A protein surface that mixes exposed hydrophobic side chains with charged ones poses a double problem: a binder must cover the nonpolar groups while leaving each nearby charge with either water or a partner. The Replication initiator A N-terminal domain-containing protein from Eubacteriales presented such a site to a 69-residue helical minibinder. All structures and binding changes described here were predicted by computation, and none was observed experimentally.

The target sequence, possibly a single domain of the protein, was: MKENISFEFIKSDKTEPNIYYRIPKILFESSVFEDLSTDAKYLYSFMLDRVSLSSKNKWIDPDGRVYIIYTVKQVCEILKCGKDKASKLLAELDSENGIGLIERVRRGLCKPDKIYVKDIVVRKDHVDKKESAASENATSGDRFNRLQEGEKQRS

The starting binder was: SLLALFDSGAEITEEQFQQLLAIAMDRSDDAFFARLYRRFKDNLSMRLDFEYYYAHYQIQKEDAEEANQ

Predicted structure:
């Protein structure tokens, strides 16, 4: 079926929801992720959407960890990129070659890997240090935990 | 029913398509998977959903074969 797409101004009375991927703000706001490519940040966010779908379908291992399948071919399809770039993006994310936001587990010859996606957890004592030692009565520093959320959206 | 809606050729949502994929998986119905693929493969979102469900279906089949060995 061919899509009919138009662009209309957003009006103040609009309440129609859109289908979207949720992209964790911390990927763009924390220097921890400054070396992670923009496309890898998108790929991680697409994987989070698949975690929600796998959780809904109970595709989990005996430890209760949700697993997904996300192959080089699938990266190529969604990002419209070549195989070399798709492989590099997966490597940027994995624990062996990259930042460790995902762990890939081989299942055997000619079988797709299981992928375990890790949540980004912000510890509050990450903020306890610093030259603001004299003004430590602020309560706002504990709001970092909003980024970790285990709850998912379905679409 | 959702199956009747699909058989009529009517347009369906991505959520309805995921439900059809789950039905095909629960029934282990390879012919139904093939029908779903043929009809929706040109829609990127539905093709990606199909490939995702189908990969997990293959894992289930492999696990069942290993348990019988």
């Amino acid at each position: 079926m061919k899509e009919n797409i138009s662009f209309e101004f957003i009006k103040s009375d609009k309440t129609e929801p859109n289908i979207y991927y949720r992209i964790p703000k911390i990927l763009f706001e924390s220097s921890v992720f400054e070396d992670l490519s923009t496309d890898a940040k998108y790929l991680y966010s697409f994987m989070l959407d698949r975690v929600s779908l796998s959780s809904k379908n109970k595709w989990i291992d005996p430890d209760g960890r949700v697993y997904i399948i996300y192959t080089v071919k699938q990266v190529c399809e969604i990002l419209k990129c070549g195989k070399d770039k798709a492989s590099k993006l997966l490597a940027e994310l994995d624990s062996e070659n990259g930042i460790g936001l995902i762990e890939r587990v081989r299942r055997g010859l000619c079988k797709p890997d299981k992928i375990y996606v890790k949540d980004i957890v912000v510890r509050k004592d990450h903020v306890d240090k610093k030259e603001s030692a004299a003004s430590e009565n602020a309560t706002s520093g504990d709001r970092f935990n909003r980024l970790q959320e285990g709850e998912k959206q379905r679409s | 029913s959702l199956l009747a809606l699909f058989d009529s050729g009517a347009e369906i949502t991505e959520e309805q398509f995921q439900q059809l994929l789950a039905i095909a998986m629960d029934r282990s119905d390879d012919a139904f998977f093939a029908r779903l693929y043929r009809r929706f493969k040109d829609n990127l979102s539905m093709r990606l959903d199909f490939e995702y469900y189908y990969a997990h279906y293959q894992i289930q089949k492999e696990d069942a074969e290993e348990a019988n060995q």

Helix 4 of the binder supplied most of the interface. Its Y52, Y53, A55, H56 and I59, with M25 from helix 2, covered a patch that included target L53, W59, Y67 and I69. Around these, binder R47, D49 and E51 formed salt bridges with target E77, R50 and K73, respectively, and binder E62 paired with target R107 and K111. Each mutant was made from, and compared with, the current lead, initially this starting design.

The first mutant combined E to I at position 11, Q to A at position 18 and H to Y at position 56, and was computed to be unfavorable. Binder E11 and Q18 had only grazed the target, whereas H56 had rested against target W59, Y67 and I69. A larger ring may have fitted poorly there, but the mutant could not be placed reliably on the target, so this remained conjecture.

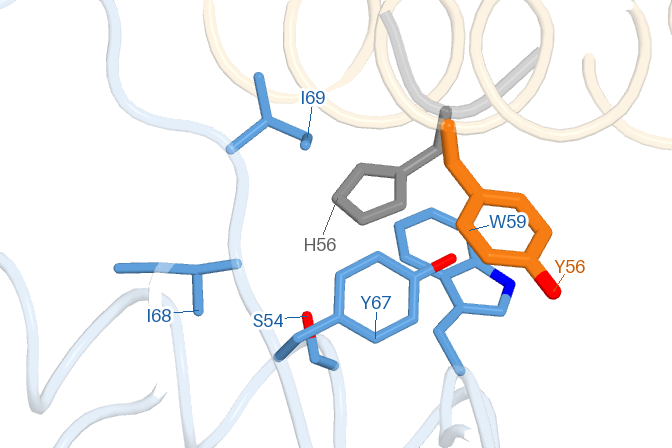
H to Y at binder position 56 is shown near target W59, Y67 and I69, with the old side chain gray, the new one orange and target residues blue. Dashes in these pictures mark polar contacts in a single prediction; the description keeps to bonds found in a majority of the models.

Substituting Q to D at position 18, L to Y at position 48 and D to S at position 49 was also computed to be unfavorable. Binder L48 had lain against target E77 and I78, and D49 had paired with target R50. Tyrosine demands more room than leucine and serine carries no charge, although the new contacts were too uncertain to implicate either.

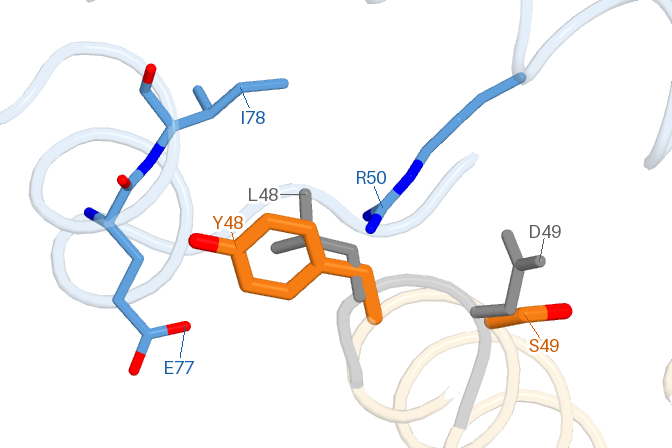
L to Y at position 48 and D to S at position 49 are shown with target R50, E77 and I78.

The next mutant carried Q to H at position 18, M to L at position 25 and L to V at position 48. Its computed effect was unfavorable, and no dependable binding geometry emerged. Binder M25 had touched target W59, and L48 target E77 and I78. Both replacements stayed hydrophobic, so their shorter reach or different branching may have mattered.

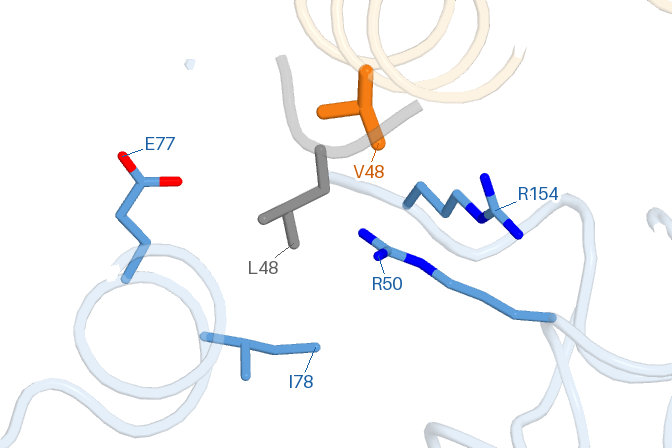
L to V at position 48 is shown with target R50, E77 and I78.

Together, E to Y at position 51, H to S at position 56 and E to D at position 66 were computed to be unfavorable. Binder E66 had lacked a steady partner, but tyrosine could not reproduce the salt bridge from E51 to target K73, and serine offered the target's aromatic patch much less surface than histidine. Either loss was a plausible cause, though the mutant's placement was uncertain.

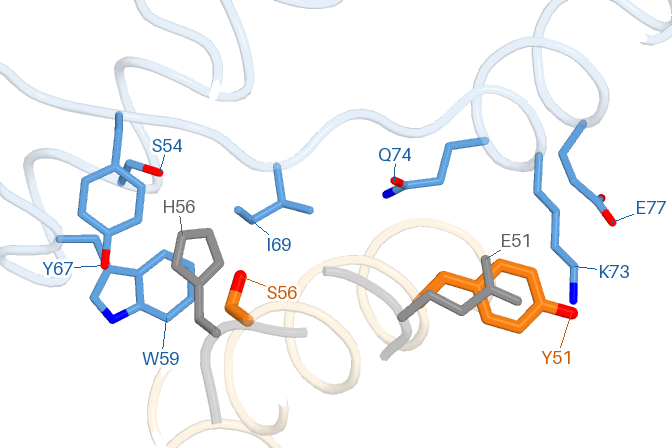
H to S at position 56 and E to Y at position 51 appear with target W59, Y67, K73 and E77.

Y to F at position 53 with A to R at position 67 was computed to be favorable, and this mutant became the current lead. Binder F53 kept tyrosine's contacts with target L53, N57 and W59 while giving up its hydrogen bond to N57. Binder R67 found no steady partner, and Q18 settled against target L53. The ring apparently mattered more than the hydroxyl, whose hydrogen bond may not have repaid the cost of leaving water, but neither substitution was tested alone.

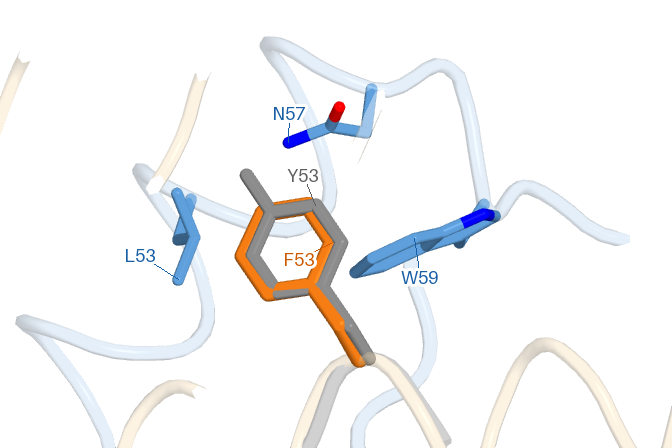
Y to F at position 53 is shown with target L53, N57 and W59.

A mutant with E to R at position 51 and D to W at position 63 was computed to be strongly unfavorable. Binder E51 had paired with target K73 while lying near the like charge of target E77. Arginine reversed this arrangement, pairing with E77 beside K73. Binder W63 gained contact with target Y67, and binder N43 a hydrogen bond to target E3. These contacts did not readily explain so large a penalty, though opposite salt bridges need not be equivalent.

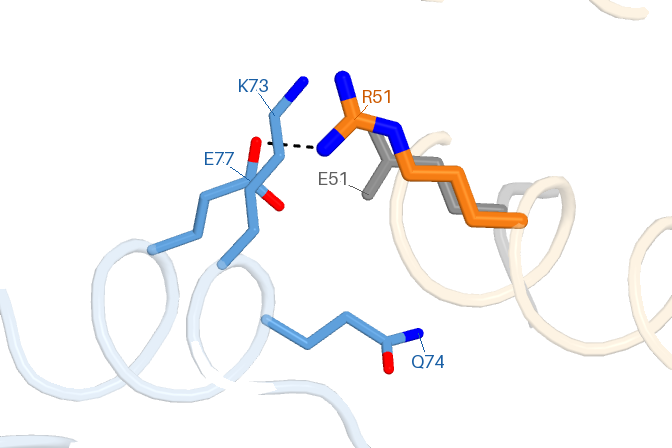
E to R at position 51 is shown with target K73, Q74 and E77.

In helix 2, E to D at position 15 and Q to N at position 18 gave an unfavorable computed result. Binder D15 gained a salt bridge to target K56, but the shorter N18 only brushed target L53. On helix 4, binder L48 lost target I78 and E51 lost its pairing with target K73. These losses apparently outweighed the new peripheral ion pair.

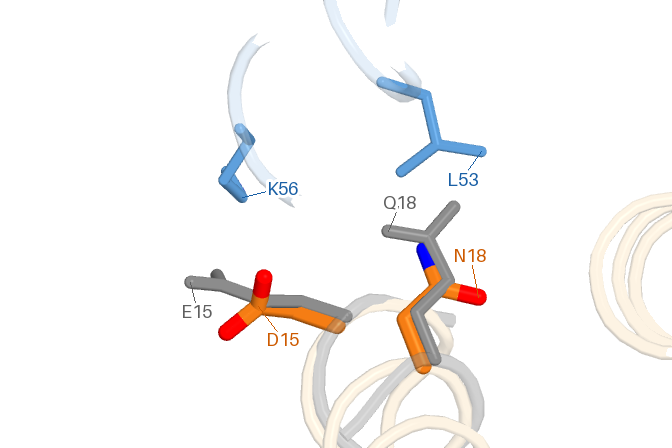
Q to N at position 18 and E to D at position 15 appear with target L53 and K56.

The combination of E to A at position 51, F to I at position 53 and H to F at position 56 was computed to be highly unfavorable. It removed the charge facing target K73, the flat ring against target L53 and W59, and the polar ring nitrogens near target Y67. With no reliable model of the complex, these effects could not be separated.

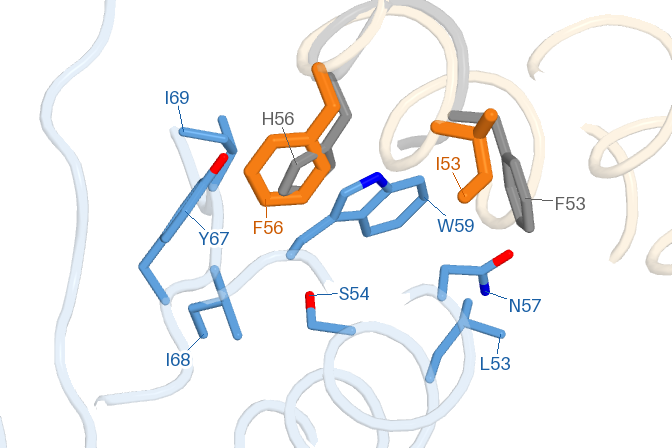
H to F at position 56 and F to I at position 53 are overlaid on the current lead's pose, near target L53, W59 and Y67.

A to Q at position 22, Y to D at position 52 and F to S at position 53 were computed to be strongly unfavorable as a set. Binder Y52 had spanned target R50, L53, W59, I68 and I69 and hydrogen-bonded to S54. Aspartate retained only R50, adding a hydrogen bond to the backbone of target I69. Binder S53 kept only target W59, and position 22 remained marginal. Removing adjacent rings probably uncovered too much nonpolar surface, although contacts also shifted elsewhere along helix 4.

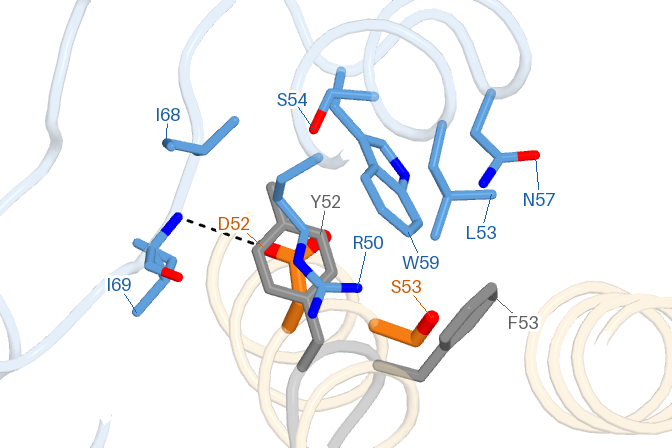
Y to D at position 52 and F to S at position 53 appear with target R50, L53, W59 and I69.

For Y to K at position 52 with F to L at position 53, the computed change was again very unfavorable. The same rings were lost, and lysine would have brought a positive charge close to target R50. That repulsion was only an inference, because the mutant's position on the target was unresolved.

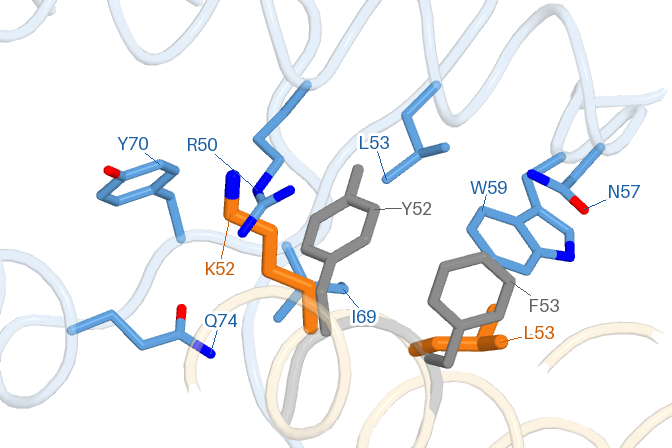
Y to K at position 52 and F to L at position 53 are overlaid on the current lead's pose, near target R50, L53 and W59.

Another mutant joined D to A at position 49, Y to F at position 52 and A to K at position 55, and was computed to be markedly unfavorable. It lacked the groups that had bonded to target R50 and S54, and it put a long, charged side chain where binder A55 had fitted against target I69. Crowding there was plausible, but no trustworthy structure was available to support it.

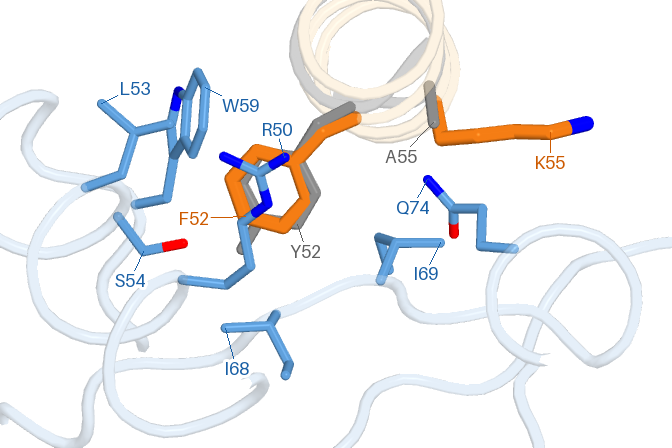
Y to F at position 52 and A to K at position 55 appear with target R50, S54 and I69.

E to L at position 51, Y to R at position 52 and H to F at position 56 likewise produced a strongly unfavorable computed change. Leucine could not pair with target K73, arginine risked repelling target R50, and phenylalanine altered the ring facing target W59 and Y67. The new contacts could not be assigned with confidence.

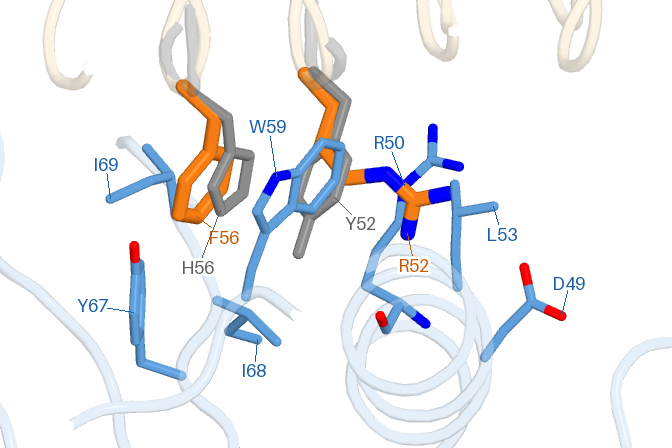
Y to R at position 52 and H to F at position 56 are overlaid on the current lead's pose, near target R50, W59 and Y67.

Farther along helix 4, I to L at position 59, E to M at position 62 and E to H at position 66 were computed to be highly unfavorable. Binder residue 59 exchanged target I69 and R107 for Y67 and K114. Binder M62 touched target K111 but lost glutamate's salt bridge to R107, while H66 made no lasting contact. Removing negative charge beside this basic region probably contributed, as the altered packing may have.

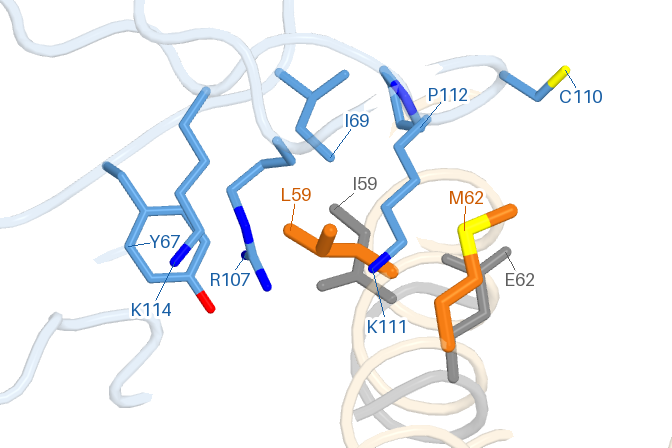
I to L at position 59 and E to M at position 62 appear with target Y67, I69, R107, K111 and K114.

The mutant bearing E to Q at position 11, D to I at position 49 and Y to N at position 52 was computed to be favorable and became the current lead. Binder Q11 and I49 had no steady partners, so the salt bridge to target R50 was gone, and N52 kept only R50 from tyrosine's broad footprint. Binder I59 gained target Y67 and K114, while Q18 lost target L53. The local losses did not explain the improvement; the helix may have seated better around I59.

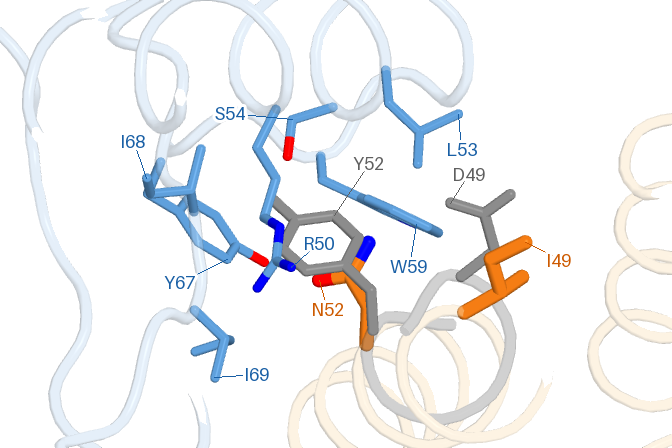
Y to N at position 52 and D to I at position 49 appear with target R50, L53, W59 and I69.

F to A at position 17, N to D at position 43 and D to E at position 63 had a favorable computed effect and were carried into the current lead. None of the old residues had made steady contact with the target, nor did A17 or D43. Binder E63, however, formed a salt bridge with target K114. Glutamate's extra methylene probably supplied the reach, although indirect effects of the other substitutions could not be excluded.

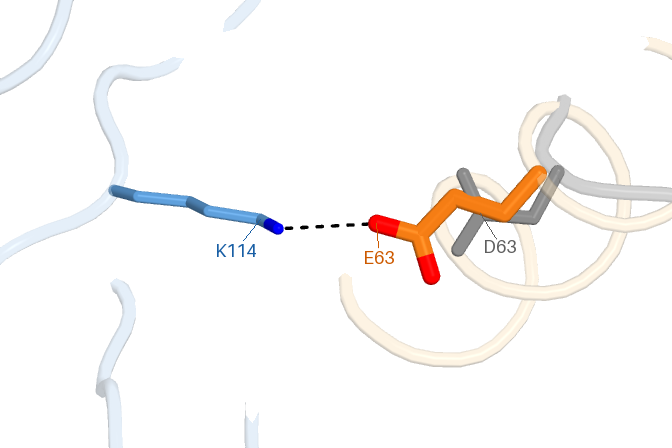
D to E at position 63 is shown with target K114.

Combining N to Y at position 52, F to L at position 53 and E to V at position 62 was computed to be strongly unfavorable, and left the binding geometry uncertain. Restoring tyrosine apparently could not offset losing both the ring against target L53, N57 and W59 and the carboxylate paired with target R107 and K111.

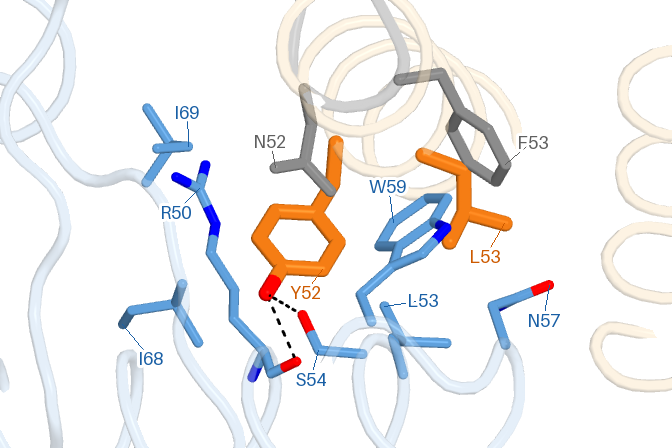
N to Y at position 52 and F to L at position 53 appear with target R50, L53, N57 and W59.

With N to E at position 52 and E to V at position 62, the computed outcome was very unfavorable. Binder E52 lay more firmly against target R50 and L53 than asparagine had, but V62 lost the salt bridges to target R107 and K111. Binder E66 took up K111, while L44, L48 and E51 lost their contacts with target E77, Q74 and K73, respectively. The result fitted a need for an acid at position 62 without isolating it.

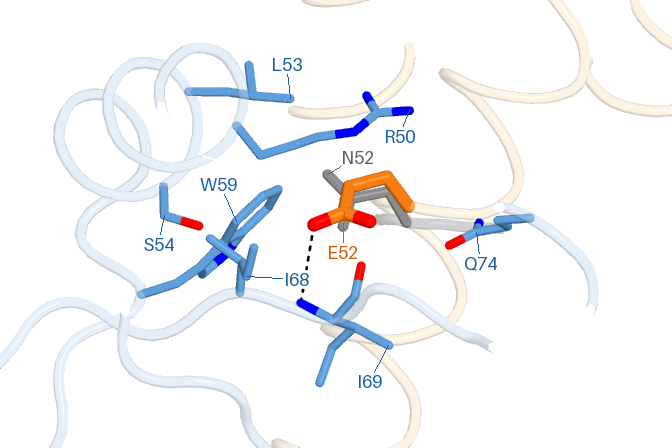
N to E at position 52 is shown with target R50, L53, W59 and I69.

The best design was therefore the mutant that introduced E63. It differed from the start by Q11, A17, D43, I49, N52, F53, E63 and R67, was computed to be far more favorable, and had a confidently predicted interface.

Its sequence was: SLLALFDSGAQITEEQAQQLLAIAMDRSDDAFFARLYRRFKDDLSMRLIFENFYAHYQIQKEEAEERNQ

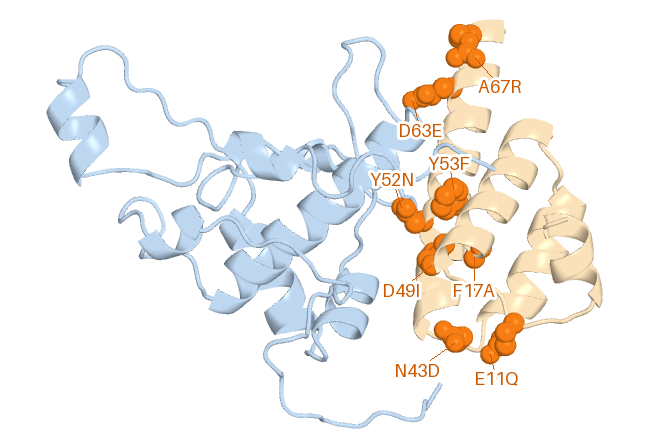
The whole final complex is shown with the target pale blue, the binder pale orange and the side chains that differ from the start as orange spheres.

The predictions favored a helix with a largely nonpolar center and complementary charges at either end. In the center, they favored an aromatic ring at binder position 53 against target L53, N57 and W59, a small residue at 55 against target I69, histidine at 56 beside target W59 and Y67, and isoleucine at 59 over target Y67 and I69. Binder M25, L44 and L48 extended this packing. At one end, binder R47 and E51 paired with target E77 and K73; at the other, glutamates at 62 and 63 met target R107, K111 and K114. Position 52 accepted a small neutral amide, at least alongside isoleucine at 49.

The predictions disfavored mutants that put a charge at binder position 52, removed the ring at 53, replaced H56 or L48, or gave up the acid at 51 or 62. Because every mutant carried several substitutions, these preferences described recurring patterns rather than the isolated effects of single residues.